# Mutating a minibinder against the chloroplastic ATP synthase epsilon chain

The target is the chloroplastic ATP synthase epsilon chain from Eustigmatophyceae.

Target sequence: MLITTNILATNRTITNWKVKEAVLPTTTGELGILPNHSRLLTALDIGVLRIKAENNWVPIVVLDGIAEIKDNNLKIIVRQVEELSDIKIDIDQAKKELDETIENLAKSNKQNEKLLNTINLKRSLARFQALSFAQSNSN

Starting binder sequence: SEEREEELDEAIKELQEAAEEEFFELLKAVLDKWDELEEEGLFNEEEIRNLMQGFKKGYDELVAEVKKALNEILEEFEEQ

Co-folded model of the target and the binder:
């Protein structure tokens, strides 16, 4: 009935987390994982990983990586993670930063600027989404 | 000139693509090691720490390699 979830990142490890459901930010869209999901390996984009633990959805910002689901074992390897406690700005500041990254990307002309600003936009969007998700689900 | 800016952008794009490929190969290597440890019944707290340390080391080495390559590209195009 549960998925054993392990997350490996350069800045954190979360191990042996028994969860009811996960929603992965894959490069092709959101992917829902329930118990007894078929074997799958997928690439993860910068976005919000959502984990249903007990009665609560927990958002985790992840940078790019991969995920494997096999025999109710979900293995996630990503560049970095940010849990809500790691996000030191409030939702208003996160919105301001999101607006700034949108503007910076729109002004980009050089390839390295476009790449960096796209990463910054995805990260700031993920932070804003995680804070928004936590606020609406704090009940 | 426009030709030199296009050459610089292409060189940076090629470096970015190579770095992305190396990163995904690092991820696959970590996952393969993880699978081996589980199959051998050796996956425990110590081995998780070793795997995390190996991943972090590989990532730090990749970042250093990319920064060096980028600086070399930028210096080559600036000096002309």
């Amino acid at each position: 009935m549960l998925i054993t979830t392990n997350i490996l990142a350069t800045n954190r490890t979360i191990t042996n987390w028994k969860v009811k459901e996960a929603v992965l930010p894959t490069t092709t869209g959101e992917l829902g994982i329930l118990p007894n999901h078929s074997r799958l390996l997928t690439a993860l984009d910068i976005g919000v990983l959502r984990i249903k633990a007990e009665n609560n959805w927990v958002p985790i910002v992840v940078l790019d990586g991969i995920a494997e689901i096999k025999d109710n074992n979900l293995k996630i390897i990503v560049r970095q993670v940010e849990e809500l406690s790691d996000i030191k700005i409030d939702i208003d500041q996160a919105k301001k930063e999101l607006d700034e990254t949108i503007e910076n990307l729109a002004k980009s002309n050089k390839q390295n600027e476009k790449l960096l600003n796209t990463i910054n936009l995805k990260r700031s969007l993920a932070r804003f989404q995680a804070l928004s998700f936590a606020q609406s689900n704090s009940n | 000139s426009e030709e030199r800016e296009e050459e610089l952008d292409e060189a940076i794009k090629e470096l970015q693509e190579a770095a992305e490929e190396e990163f995904f190969e690092l991820l696959k290597a970590v996952l393969d090691k993880w699978d081996e440890l589980e199959e051998e019944g050796l996956f425990n707290e110590e081995e998780i720490r070793n795997l995390m340390q190996g991943f972090k080391k590989g990532y730090d080495e990749l970042v250093a390699e990319v920064k060096k390559a980028l600086n070399e590209i930028l210096e080559e195009f600036e000096e002309q």

All structures and binding outcomes here are computer predictions, not measurements.

## Mutant 1

Upon L31V/K56A, the complex is predicted to form far less readily. Leu31, on the binder's first helix, spans the target's Ile66, Glu68, Lys75 and Ile77, whereas valine reaches only Glu68 and Ile77. Ala56, on the second helix, gives up a marginal contact with target Thr10. Poorer coverage of the target's strands is a plausible cause, though the mutations are not separated.

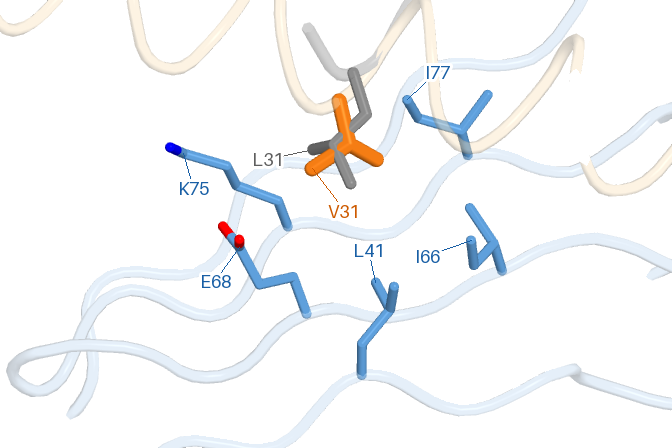
L31V beside target Ile66, Glu68, Lys75 and Ile77, with the old side chain gray, the new one orange and target residues blue. The close-ups each come from a single predicted structure, whose polar contacts are dashed; only those that persist from model to model count as bonds in the text.

## Mutant 2

With I12V/F43D, the modelled complex seems more tightly bound. Binder Val12 keeps isoleucine's contact with Asn112 and adds Gln111, both on a target helix, while binder Asp9 and Gln16 gain hydrogen bonds to Gln111. The smaller side chain may let the helices settle together, but the loop mutation could contribute despite making no steady target contact. This becomes the parent sequence.

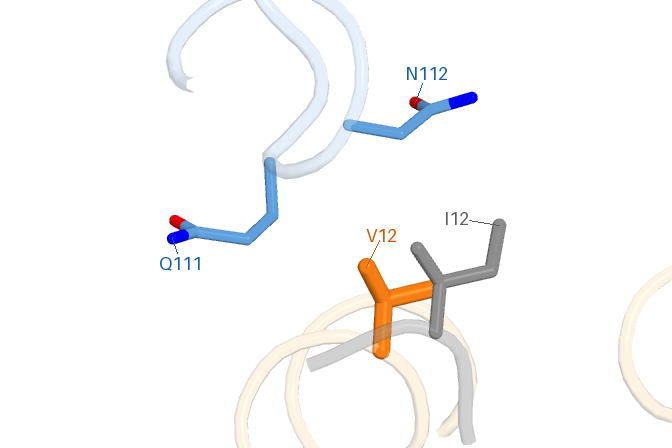
I12V with target Gln111 and Asn112.

## Mutant 3

Carrying Q16M/K56L, the binder is predicted to bind much less readily, and no reliable complex emerges. In the parent, Gln16 hydrogen-bonds to target Gln111 and touches Leu115, while Lys56 rests against target Thr10. Both mutations replace polar side chains with hydrophobic ones, but without a trustworthy structure the cause stays open.

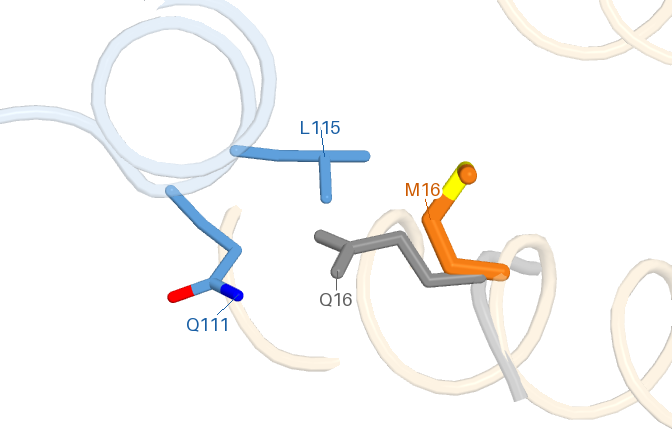
Q16M superimposed on the parent's pose, near target Gln111 and Leu115.

## Mutant 4

Following I48K/F55Y, the target is expected to be bound about as well as by the parent sequence. Lys48 hydrogen-bonds to target Asn6 and Asn16, where isoleucine only skimmed the surface. Tyr55 retains phenylalanine's contacts with target Ala9, Thr10, Ile77 and Val78, loses Leu8, and bonds to the Val78 backbone. New hydrogen bonds may merely repay the cost of shedding water. The parent stays.

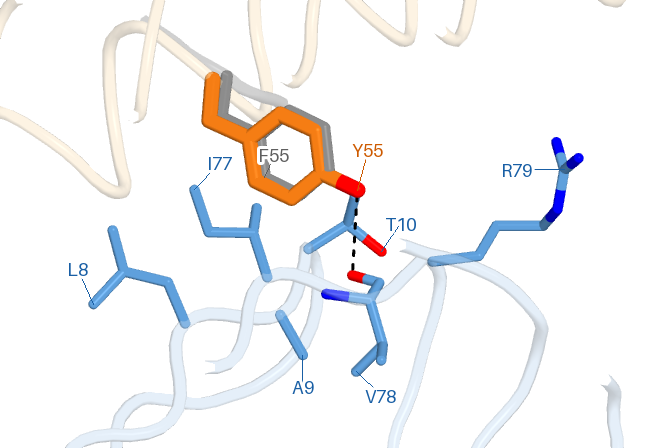
F55Y among target Leu8, Ala9, Thr10, Ile77 and Val78.

## Mutant 5

The D35H/M52R variant is predicted to gain affinity. Asp35 forms salt bridges with target Lys70 and Lys75 but sits close to the like-charged Glu68; histidine trades these for a hydrogen bond to Glu68. Arg52 keeps methionine's contacts with target Leu8, Arg12 and Thr13, extends to Ala9 and Thr10, and hydrogen-bonds to the Thr10 backbone. Relieved repulsion and better anchoring could both help, and both mutations are carried forward.

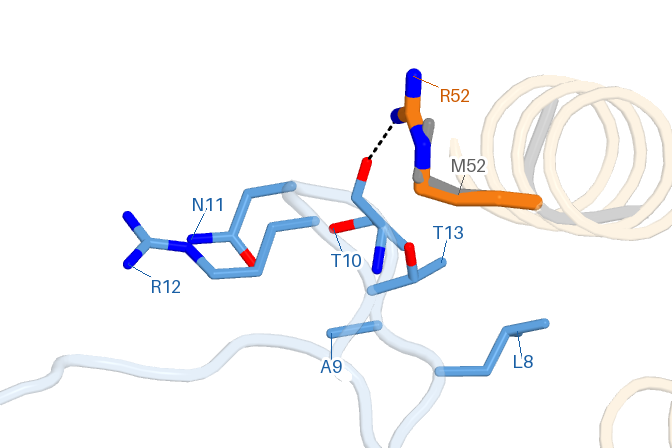
M52R along the target stretch from Leu8 to Thr13.

## Mutant 6

Upon F23E/K56F, the computed complex forms far less readily. Phe23 lies against target Asp64 and Arg79. Glutamate loses that packing and puts a negative charge near Asp64, which is the likelier problem, since Phe56 still touches target Thr10. Binder Gln16 also loses its hydrogen bond to target Gln111.

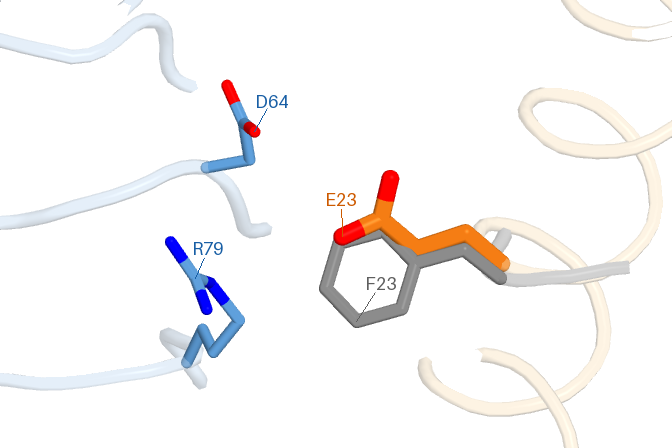
F23E next to target Asp64 and Arg79.

## Mutant 7

With Q16D/V30T/Y59D/V66T, the complex seems more tightly bound in the prediction. Asp59 gives up tyrosine's contact with target Thr10 and turns a hydrogen bond with Arg79 into a salt bridge. Asp16 still touches target Leu115 but no longer bonds to Gln111, Thr30 preserves valine's contact with target Ile77, and binder position 66 remains off the interface. The charge pair is an appealing explanation, though it is not isolated. All four mutations enter the parent sequence.

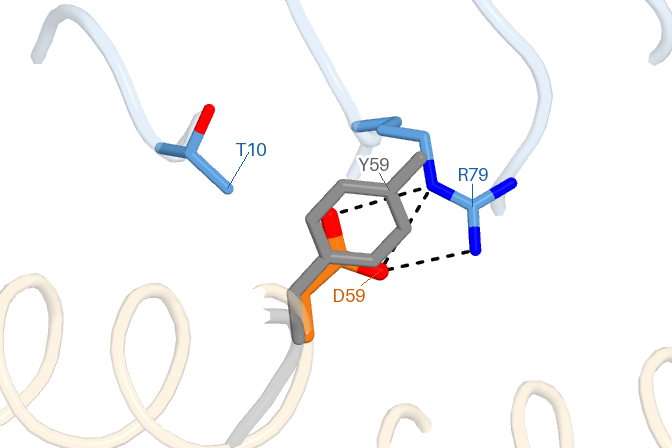
Y59D with target Thr10 and Arg79.

## Mutant 8

Bearing E25A/L27V/L42K/D59F, the binder is predicted to bind less readily. Val27 keeps target Ile66 and Ile77 but falls short of Gly65, which binder Phe23 and Phe24 now touch. Phe59 contacts target Thr10 and Arg79 but cannot form the salt bridge. Positions 25 and 42 make no steady target contact, so I suspect the shorter side chain at 27, the lost charge pair, or both.

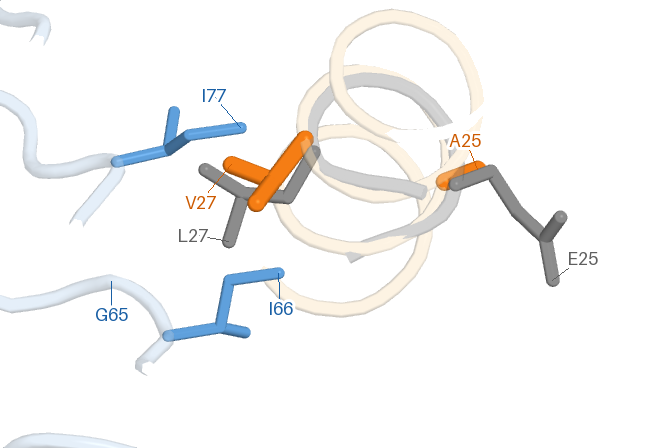
L27V and E25A, with target Gly65, Ile66 and Ile77.

## Mutant 9

Following V12T/F24L/L27F/K28L, the target is expected to be bound far worse than by the parent. Thr12 loses target Gln111 and Asn112, Leu24 loses Ile66, and Phe27 keeps Gly65 and Ile66 but not Ile77. Leu28, like the lysine before it, only grazes the target. Contacts fall away along the first helix, suggesting that shape matters here as well as hydrophobicity.

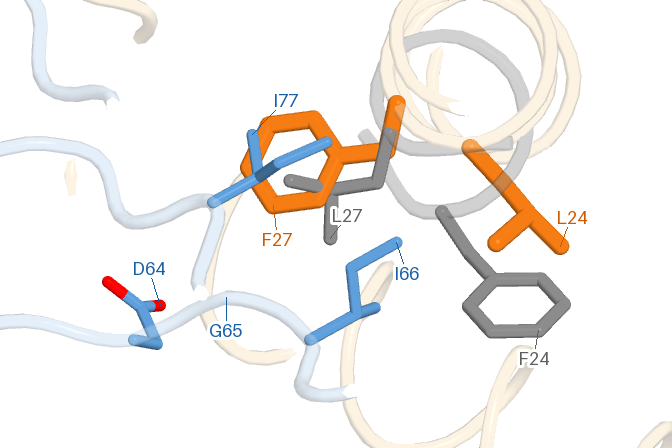
L27F and F24L near target Asp64, Gly65, Ile66 and Ile77.

## Mutant 10

The W34R/R52Q/F55A/L62Y variant is predicted to lose much of its affinity and has no dependable bound structure. In the parent, Trp34 covers target Asn6, Leu8, Lys75 and Ile77, and Phe55 covers Leu8 to Thr10, Ile77 and Val78. Removing both rings probably strips the hydrophobic center of the interface. Arg52, with its backbone hydrogen bond, and Leu62, which brushes target Arg79, change too, so no single mutation can be blamed.

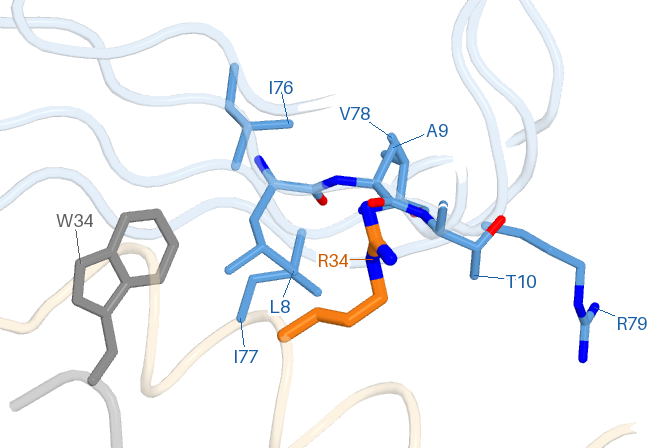
W34R superimposed on the parent's pose, with target residues including Leu8 and Ile77.

## Mutant 11

Upon I48F/Q80N, the complex is predicted to form about as readily as before. Phe48 sits against target Leu8, Thr13 and Thr15, where isoleucine only brushed the threonines. Binder Arg52, however, loses its packing against target Thr10, perhaps offsetting the gain. The binder's last residue has no steady target contact either way. Neither mutation is kept.

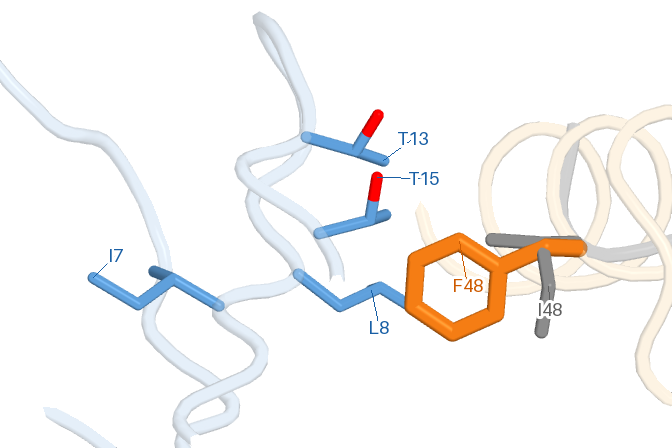
I48F with target Ile7, Leu8, Thr13 and Thr15.

## Mutant 12

With E6R/E7L/I48F/K67Q, the modelled complex seems about as tightly bound as the parent's. Phe48 again gains packing on target Leu8, Thr13 and Thr15, while Arg52 again slips from Thr10. Binder positions 6, 7 and 67 lie away from the target and appear to tolerate these charge changes. The parent is retained.

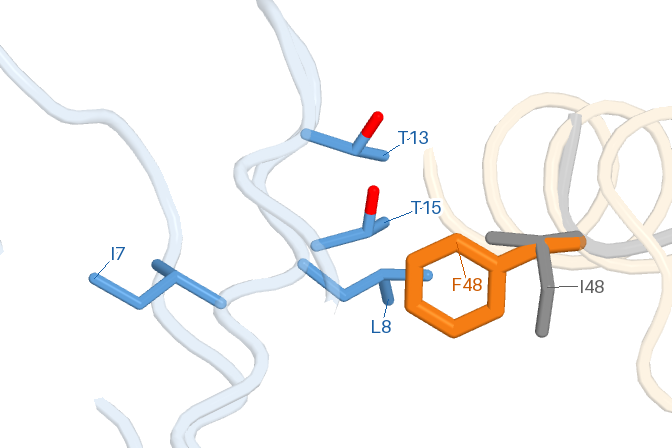
I48F beside target Leu8, Thr13 and Thr15.

## Mutant 13

Given D16Q/L31E/K56D/D59V, the binder is predicted to bind far less readily, with no convincing placement on the target. Glu31 would put a charge where leucine meets target Ile66 and Ile77, next to the acidic Glu68. Val59 removes the salt bridge to target Arg79, and Asp56 reverses the charge beside Thr10. Gln16, near target Leu115, restores a residue that earlier parents accommodated, making it the weakest suspect.

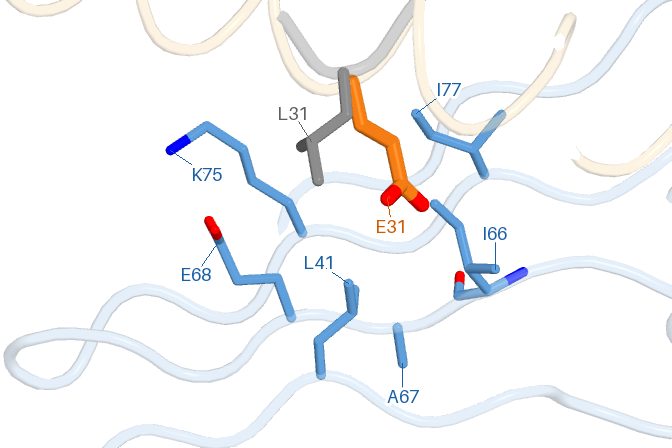
L31E superimposed on the parent's pose, near target Ile66, Glu68, Lys75 and Ile77.

## Mutant 14

Following I48F/L74Q, the target should be bound about as well as by the parent, according to the prediction. Phe48 makes the same contacts as before, and Arg52 once more loses its packing on target Thr10. Binder position 74 only skims target Asn112 as either residue. With different partner mutations, the extra packing at 48 has brought no net benefit, and the parent stays.

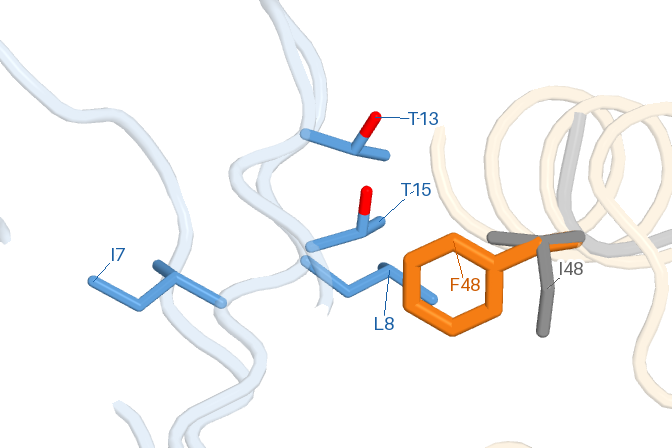
I48F against target Leu8, Thr13 and Thr15.

## Mutant 15

The F23E/H35W/E38Q/F55I variant is predicted to lose affinity sharply, and yields no credible complex. Glu23 would again approach target Asp64, Trp35 replaces the histidine bonded to Glu68, and Gln38 cannot keep the salt bridge to Lys75. Ile55 removes the ring lying across target Leu8 and Ile77. Any of these could contribute.

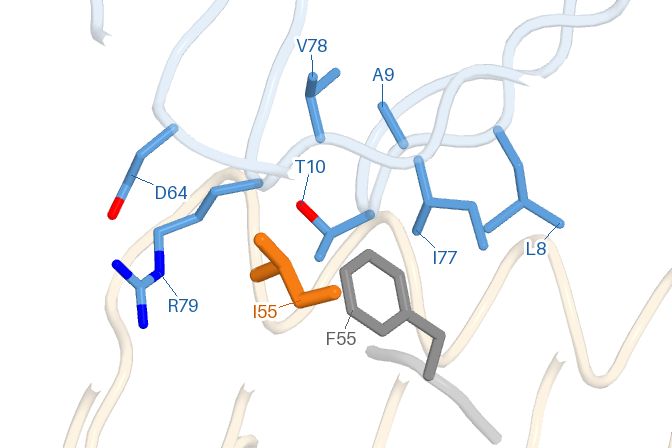
F55I superimposed on the parent's pose, among target Leu8, Ala9, Thr10, Ile77 and Val78.

## Mutant 16

Upon E22A/E47A, the computed complex forms about as readily as the parent's. Neither position touches the target steadily, before or after. Contacts shift elsewhere, with binder Asn44 and Ile48 reaching target Asn6 and binder Trp34 losing Leu8, but to no net effect. These glutamates look dispensable, and the parent is unchanged.

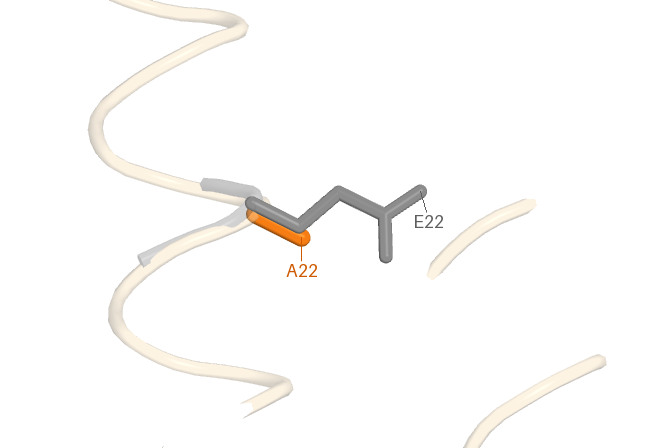
E22A, with no target residue close enough to be drawn.

## Mutant 17

With F23Y/L51M/R52S/K56E, the modelled complex seems more loosely bound. Tyr23 keeps the packing on target Asp64 and Arg79 and adds hydrogen bonds to their backbones. Met51 still touches target Leu8, and Glu56 still touches Thr10. Ser52 hydrogen-bonds to target Ala9 and Thr13 but loses arginine's packing on Ala9, Thr10 and Arg12. That lost coverage, or the charge reversal at 56, may outweigh the new bonds.

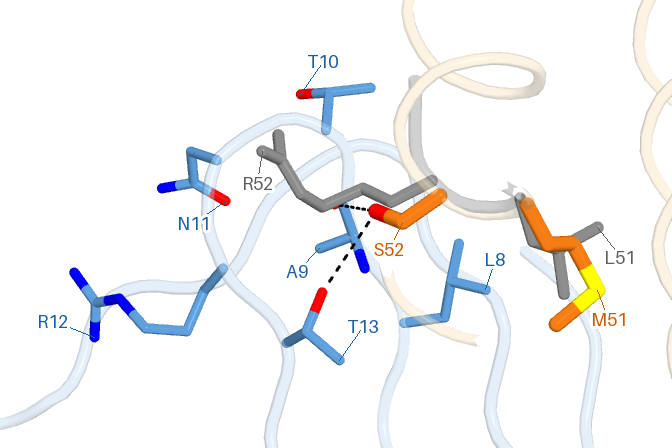
R52S and L51M along target Leu8 to Thr13.

## Mutant 18

Carrying L27A/L31D, the binder is predicted to bind less readily. Ala27 retains only target Ile66, losing Gly65 and Ile77. Asp31 keeps only its packing on target Ile77 and brings a negative charge close to Glu68. Thinner hydrophobic cover and repulsion would both fit this result.

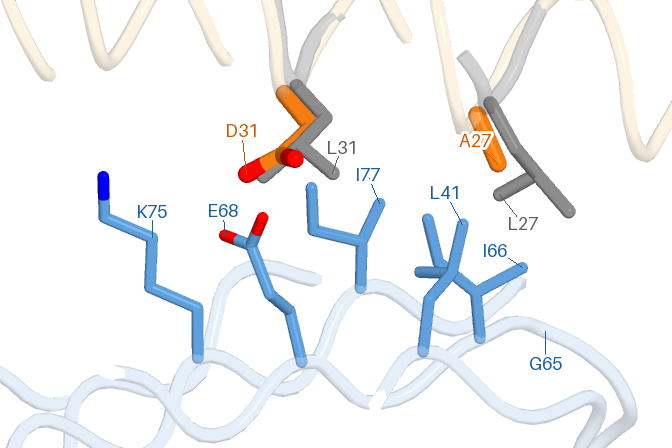
L27A and L31D with target Gly65, Ile66, Glu68, Lys75 and Ile77.

## What the predictions favor

The best design is mutant 7, which accumulates I12V/Q16D/V30T/D35H/F43D/M52R/Y59D/V66T. It is predicted to bind far better than the starting sequence, with a confidently modelled interface.

Final binder sequence: SEEREEELDEAVKELDEAAEEEFFELLKATLDKWHELEEEGLDNEEEIRNLRQGFKKGDDELVAETKKALNEILEEFEEQ

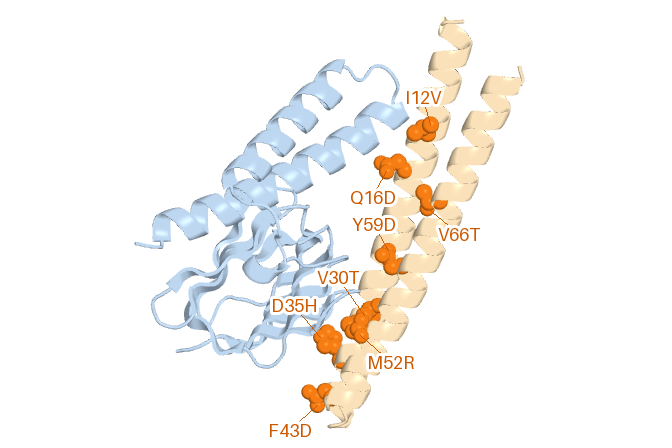
The whole final complex, with the target pale blue, the binder pale orange and side chains that differ from the start as orange spheres.

Because mutations always came in groups, individual preferences are inferences. The predictions favor hydrophobic cover over the target's strands around Leu8, Ile66 and Ile77. On the binder, that means leucines at 27 and 31, Trp34, and aromatic rings at 24 and 55, where Tyr55 appears tolerated. Phe23 covers target Asp64 and Arg79, and Val12 fits against the target helix at Gln111 and Asn112.

Around this center, the favored side chains complement the target's polar groups: His35 for Glu68, Glu38 for Lys75, Asp59 for Arg79, and the long Arg52 for the Thr10 backbone and its neighbors. Lys56 is worth keeping, since every mutant replacing it fared worse, although other changes could account for that.

The predictions argue against acids at binder positions 23 and 31, near target Asp64 and Glu68, and against shrinking either leucine, enlarging Leu27 or removing the central rings. Extra contacts from position 48 bring no evident gain in predicted binding.